A largely helical surface that mixes nonpolar side chains with glutamates poses two problems for a binder: it must cover the greasy patches, and it must leave the neighbouring charges either paired or exposed to water. Here that surface belonged to a helix-turn-helix domain protein from Alphaproteobacteria, and the binder was a 116-residue nanobody.

Target sequence: MLAKMGQAQSSETTELRQAAGAWMREAREARGISQRELAKLLQLDYYTFISQLENGRGRIPPNRYRDWAEALGMDHKIFAKQLLMYYDPVTYEILFADDVTAAGHQEG

Starting nanobody: QLQLVESGGGLVQAGGSMRLSCAASGTIKNDLMGWHRQAPGKQRELVAKIFFSLTRYDDSVKGRFTISRDNTKNTVYLQMNSLKVEDTAVYYCAATRGPGSDTVYWGQGTQVTVSS

All structures, and all judgements of whether a mutation strengthened, weakened or preserved binding, were computed rather than measured. Residues are numbered sequentially along each chain, not by an antibody scheme. Every mutation was made in the binding loops (CDR1 to CDR3) of the current lead, the best nanobody up to that round.

## Round 1: position 52

Lysine was put in place of Phe52 in CDR2, whose contacts were unknown because the starting nanobody could not be reliably placed on the target. Predicted binding was diminished. The mutant had no reliable placement either, so contacts could not explain the loss, and the starting design remained the current lead.

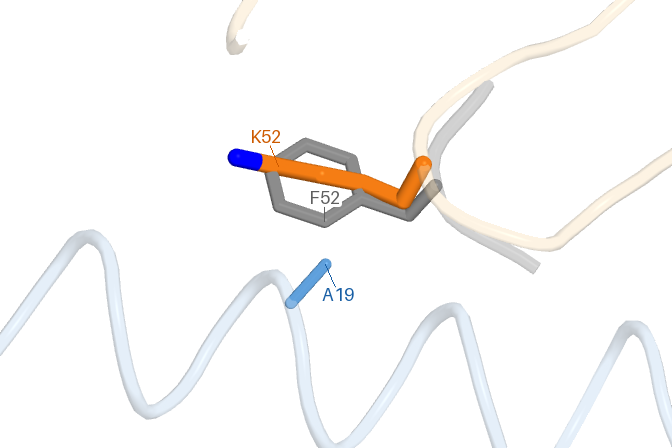
Lysine (orange) in place of Phe52 (gray) near target Ala19 (blue), with the old binder laid onto the new pose. Dashes in these pictures mark polar contacts in a single prediction; the text counts only contacts that most of the models share.

## Round 2: position 101

Tryptophan went in place of Ser101 in CDR3, whose contacts were likewise unknown. In this variant the modelled hold on the target was stronger, and it became the current lead. Trp101 lay against target Gln82 and Met85, with a backbone hydrogen bond to Gln82. The broad indole probably covered helix surface that serine was too small to reach.

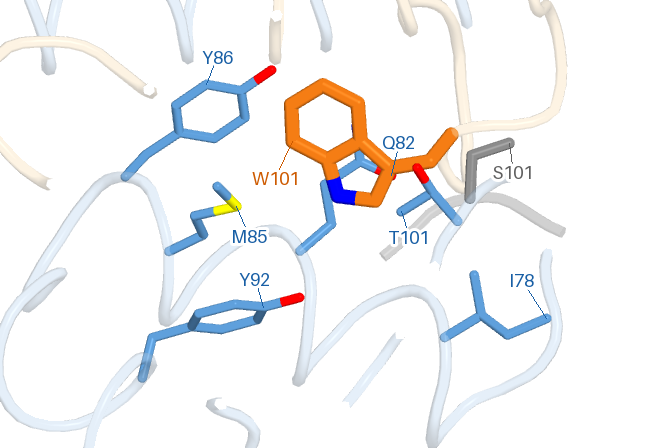
Tryptophan in place of Ser101, with target Gln82, Met85, Tyr86 and Tyr92.

## Round 3: positions 54 and 101

This round put asparagine in place of Leu54, which had rested on target Pro89 and Glu93, and tyrosine in place of Trp101, which had covered target Gln82 and Met85. The pair was predicted to destabilize the complex and was dropped. Asn54 only grazed the target, while Tyr101 kept both packing partners and had a backbone hydrogen bond to target Thr101 instead of Gln82. Reduced nonpolar surface at either position could have been responsible.

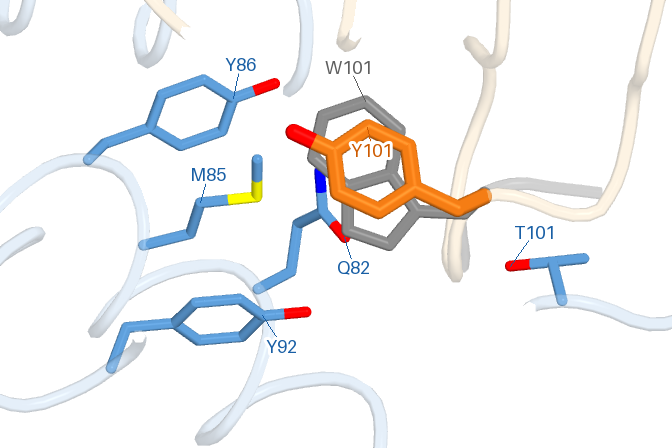
Tyrosine in place of Trp101, with target Gln82, Met85 and Thr101.

## Round 4: position 51

Tyrosine was tried in place of Phe51, a CDR2 residue nestled among target Leu16, Met85 and Tyr86. In the prediction, this binder fell far short of the current lead. No dependable binding mode remained. The only addition was a hydroxyl, which suggested that this nonpolar niche lacked either room or a hydrogen-bond partner for it.

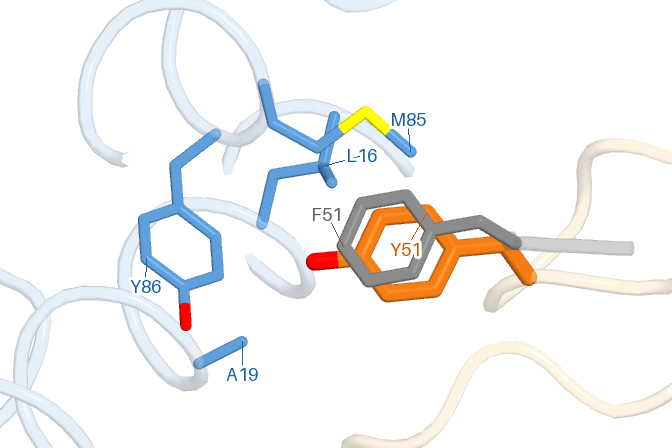
Tyrosine in place of Phe51, with target Leu16, Ala19, Met85 and Tyr86.

## Round 5: position 32

The mutation was tyrosine in place of Leu32, a CDR1 residue that only brushed target Met85. The result was predicted to bind about as tightly as the current lead and was not kept. Tyr32 met target Met85 and Glu93 and hydrogen-bonded to the latter, but binder Gly98 lost its backbone bond to target Gln82. Gain and loss may have cancelled.

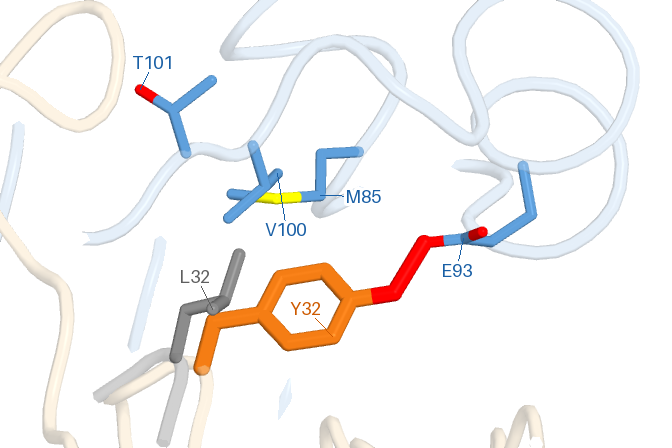
Tyrosine in place of Leu32, with target Met85 and Glu93.

## Round 6: position 101

Glycine went in place of Trp101, removing the ring that lay on target Gln82 and Met85. This binder was expected to stick less well than the current lead. Gly101 kept the backbone bond to target Gln82, but the nanobody shifted and its Gly98 lost its own bond to that residue. New contacts elsewhere apparently could not replace the indole's packing.

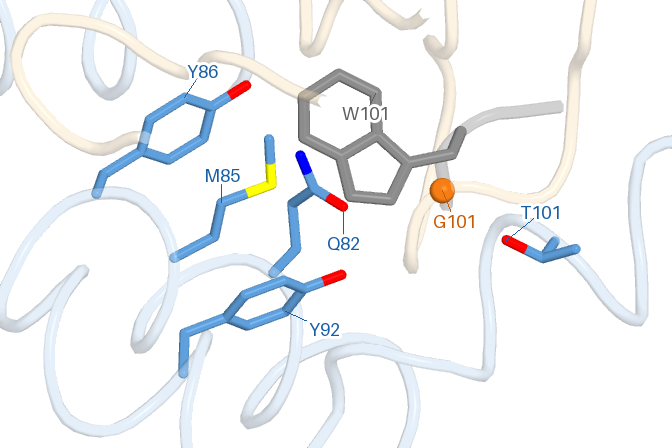
Glycine in place of Trp101, with target Gln82, Met85, Tyr86 and Tyr92.

## Round 7: positions 53, 56 and 100

Arginine went in place of Ser53, serine in place of Arg56 and glutamate in place of Gly100. Ser53 had hydrogen-bonded to target Glu12, Arg56 had engaged target Ala97 and formed a salt bridge with Asp98, and Gly100 had a backbone bond to target Gln82. Computed binding was greatly diminished. The variant had no trustworthy pose, and with three polar attachments altered together, no one mutation could be blamed.

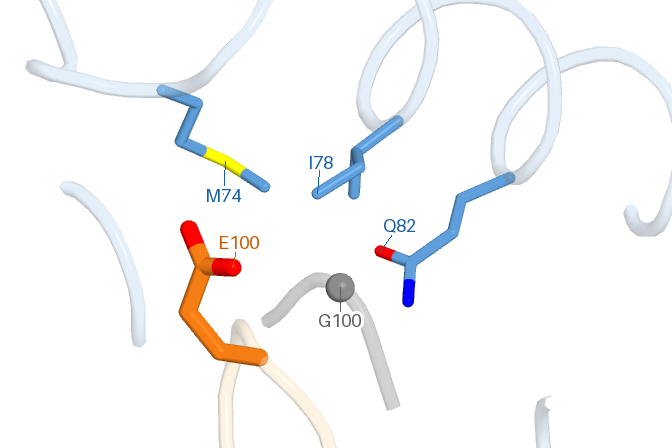
Glutamate in place of Gly100, with target Met74, Ile78 and Gln82.

## Round 8: position 52

Histidine was put in place of Phe52, which lay along target Glu12, Glu15, Leu16 and Ala19. The variant's predicted hold on the target was far weaker. It could not be placed with confidence. A smaller, more polar ring was probably a poor cover for the leucine, the alanine and the aliphatic stems of the glutamates.

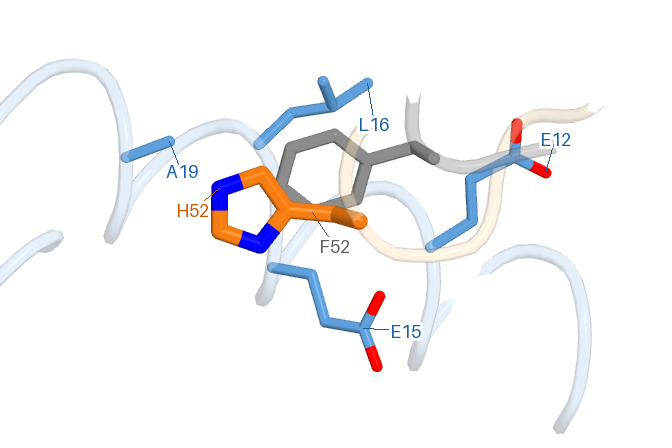
Histidine in place of Phe52, with target Glu12, Glu15, Leu16 and Ala19.

## Round 9: positions 32, 53 and 98

This variant carried asparagine in place of Leu32 and tyrosine in place of both Ser53 and Gly98. The old residues had, respectively, brushed target Met85, hydrogen-bonded to target Glu12 and made a backbone bond to target Gln82. The combination severely destabilized the modelled complex. No clear pose emerged. Large rings at two small, hydrogen-bonded positions may have caused crowding, though neither was tested alone.

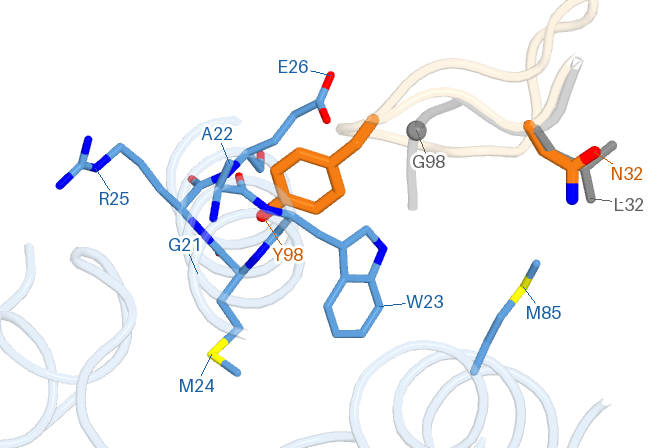
Tyrosine in place of Gly98 and asparagine in place of Leu32, laid onto the earlier design's pose, with target Trp23, Glu26 and Met85.

## Round 10: positions 30, 53 and 101

Aspartate went in place of Asn30, glycine in place of Ser53 and serine in place of Trp101. On the target, the first had touched Ala19, the second Glu12, and the third Gln82 and Met85. This binder was computed to underperform the current lead by a wide margin. Its contacts could not be assigned. Undoing round 2 probably contributed, while the other mutations' shares were unknown.

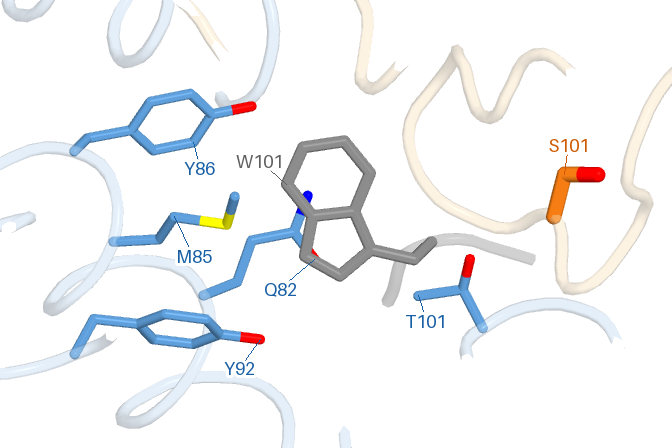
Serine in place of Trp101, laid onto the earlier design's pose, with target Gln82, Met85 and Tyr86.

## Round 11: positions 54, 101 and 102

The mutations were tyrosine in place of Leu54, phenylalanine in place of Trp101 and glutamate in place of Asp102. Leu54 had met target Pro89 and Glu93, Trp101 had met target Gln82 and Met85, and Asp102 had no steady partner. The result was predicted to be about as tight a binder as the current lead, which stayed. Tyr54 covered target Pro89 and Val90, Phe101 kept the tryptophan's partners, and Glu102 skimmed target Ile78, while binder Gly98 and Pro99 each lost a contact. In this combination, phenylalanine seemed an adequate substitute.

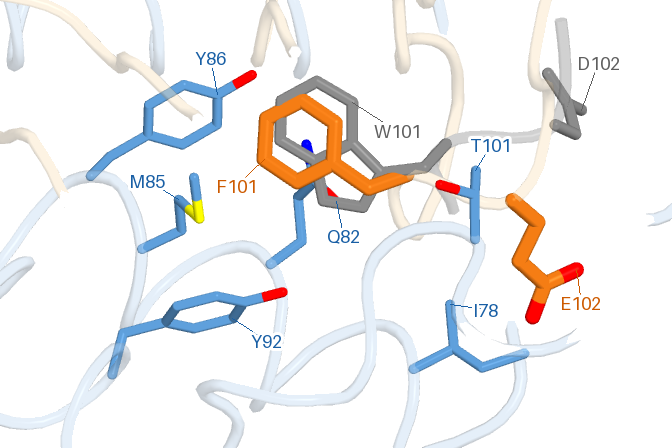
Phenylalanine in place of Trp101 and glutamate in place of Asp102, with target Ile78, Gln82 and Met85.

## Round 12: positions 32, 54 and 56

Glutamate went in place of Leu32, tyrosine in place of Leu54 and tryptophan in place of Arg56. Their target partners had been, in turn, Met85 (faintly), Pro89 with Glu93, and Ala97 with Asp98. This binder was predicted to stick far better than the current lead and replaced it.

Glu32 grazed target Thr101, Tyr54 rested on target Pro89, and Trp56 lay across target Ala97 and Asp98. Binder Pro99 also reached target Trp23. Aromatic packing may have outweighed the arginine's lost salt bridge and hydrogen bond, but the credit belonged to the set.

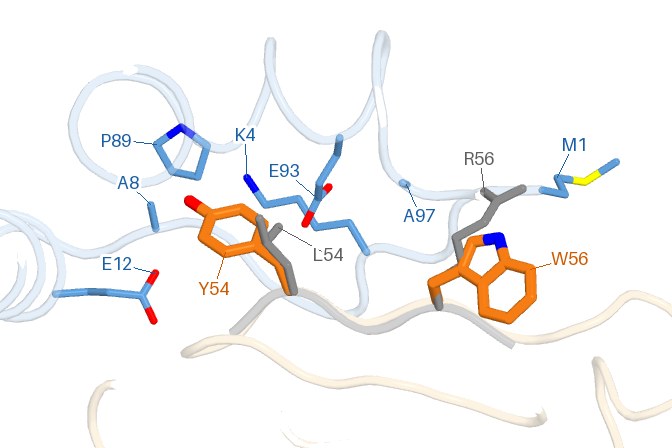
Tyrosine in place of Leu54 and tryptophan in place of Arg56, with target Pro89, Glu93 and Ala97.

## Round 13: position 49

Asparagine was put in place of Lys49 in CDR2, which had leaned on target Ala97 and hydrogen-bonded to the target backbone at Ala97 and Asp99. Predicted binding was sharply diminished. No reliable pose survived. Asparagine, shorter and uncharged, probably could not reach the loop carbonyls available to lysine's ammonium group.

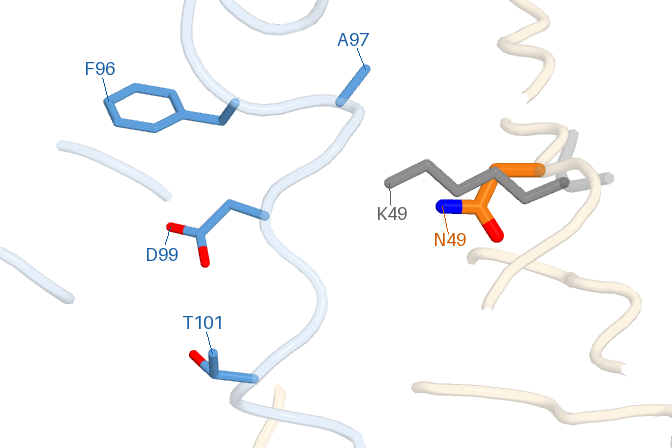
Asparagine in place of Lys49, with target Phe96, Ala97 and Asp99.

## Round 14: positions 30 and 54

Proline went in place of Asn30, which touched target Ala19, and asparagine in place of Tyr54, which covered target Pro89. The variant's modelled hold was far weaker. Pro30 had no steady partner, and Asn54 made only glancing contacts. The nanobody shifted, bringing its Asp31 onto target Met85 and Tyr86 but losing contacts from its Phe52, Gly98 and Pro99. As in round 3, Asn54 accompanied a loss, although proline may also have distorted CDR1.

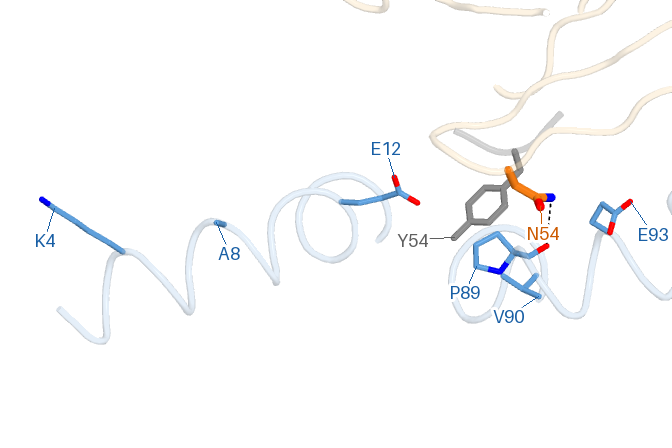
Asparagine in place of Tyr54, with target Pro89, Val90 and Glu93.

## Round 15: position 98

Glutamate was tried in place of Gly98, a CDR3 residue with a backbone hydrogen bond to target Gln82. The mutation was predicted to destabilize the complex greatly. The binder could no longer be positioned reliably. That bond had been lost without a net penalty in rounds 5 and 11, so added bulk, charge or backbone strain was the likelier cause.

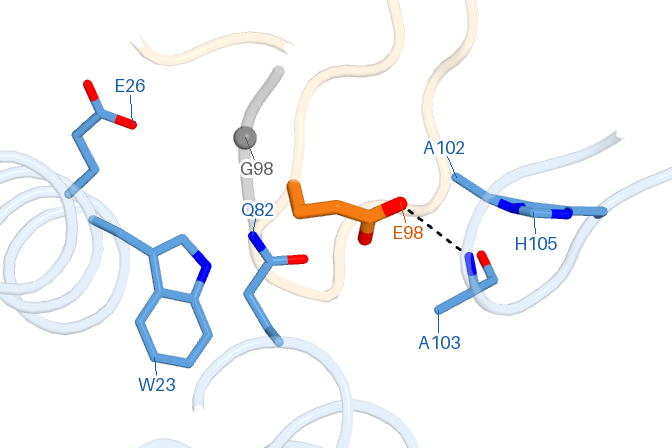
Glutamate in place of Gly98, with target Trp23, Glu26 and Gln82.

## Round 16: positions 32 and 52

Threonine went in place of Glu32, which grazed target Thr101, and histidine in place of Phe52, which spanned the target helix from Glu12 to Ala19. In the prediction, this binder performed far below the current lead. Its pose was uncertain. Histidine alone had done similar damage in round 8, making it the more probable cause.

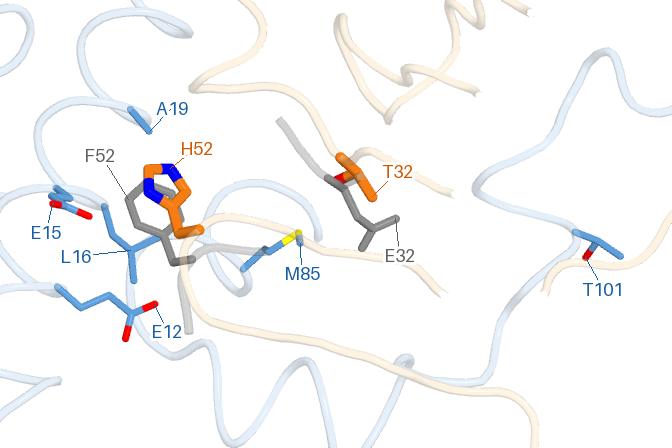
Histidine in place of Phe52 and threonine in place of Glu32, with target Glu12, Leu16, Ala19 and Thr101.

## Round 17: positions 96 and 102

CDR3 received tyrosine in place of Thr96, which only brushed target Thr101, and alanine in place of Asp102, which had no steady partner. The result was a tighter predicted binder and became the current lead. Tyr96 made no lasting contact and Ala102 merely skimmed target His105, so their own contacts did not explain the gain.

The effect may have come through a shift in pose. Binder Phe51 reached target Pro89, Gly100 gained a backbone bond to target Lys81, and Trp101 met target Trp23, while binder Pro99 left target Trp23, Glu26 and Ala27.

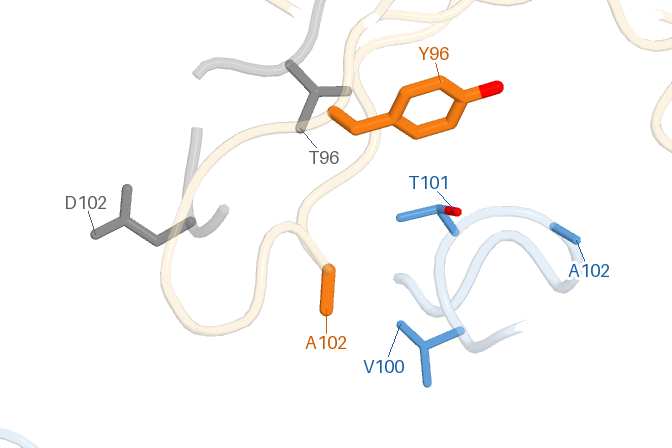
Tyrosine in place of Thr96 and alanine in place of Asp102, with target Val100, Thr101 and Ala102.

## Round 18: positions 53 and 102

Methionine went in place of Ser53, which touched target Lys4 and bonded to target Glu12 through backbone and side chain, and glycine in place of Ala102, which skimmed target His105. This binder was expected to stick far worse than the current lead. Met53 lay against target Glu12 without either hydrogen bond, Gly102 grazed target Ala103, and the pose moved. Losing serine's bonds plausibly mattered, even though binder Tyr54 gained one to target Glu12, but glycine may also have loosened CDR3.

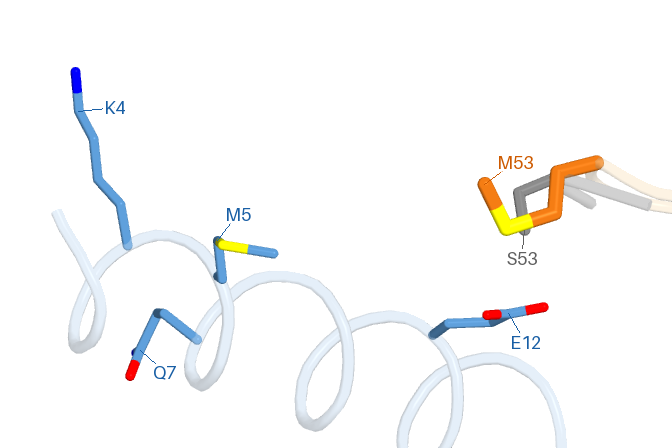
Methionine in place of Ser53, with target Lys4, Met5, Gln7 and Glu12.

## What the predictions favored

The best design came from round 17 and was predicted to bind far better than the start. It carried Trp101 from round 2, Glu32, Tyr54 and Trp56 from round 12, and Tyr96 and Ala102 from round 17.

Final nanobody: QLQLVESGGGLVQAGGSMRLSCAASGTIKNDEMGWHRQAPGKQRELVAKIFFSYTWYDDSVKGRFTISRDNTKNTVYLQMNSLKVEDTAVYYCAAYRGPGWATVYWGQGTQVTVSS

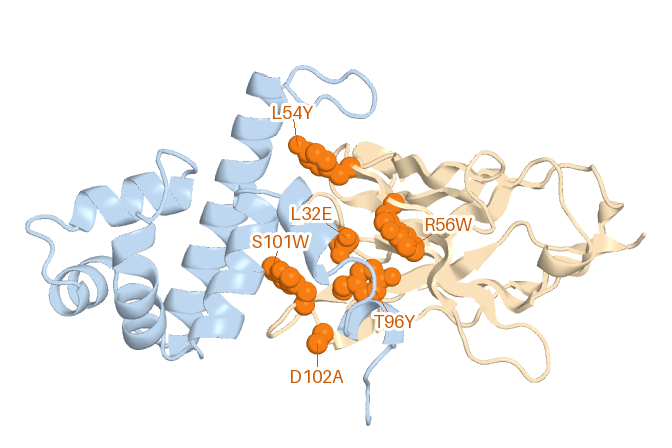
The whole final complex, with the target pale blue, the binder pale orange and side chains that differ from the start as orange spheres.

The predictions favored aromatic cover for the target's helices. In the final model, binder Phe51 sat among target Leu16, Met85, Tyr86 and Pro89, and binder Phe52 lay along the helix bearing target Glu12 and Ala19. Binder Trp101 contacted target Trp23, Gln82, Met85, Tyr86 and Tyr92, and phenylalanine was tolerated there in one combination. Binder Tyr54 and Trp56 extended the cover to target Pro89, Val90 and Ala97, though neither was tested alone.

Around those rings, the favored binder kept Lys49 to reach the target backbone at Ala97, Ser53 to hydrogen-bond with target Glu12, and Gly98 and Gly100 for backbone bonds to target Gln82. The evidence for Ser53 and Gly100 came only from combined mutations. Binder position 32 remained unsettled, as its glutamate ended close to the like charge of target Glu93.

The predictions argued against a hydroxyl on the binder's ring at 51, histidine or lysine at 52, asparagine at 49, glutamate at 98 and very small residues at 101. Less directly, they also disfavored asparagine at 54 and every tested replacement of Ser53.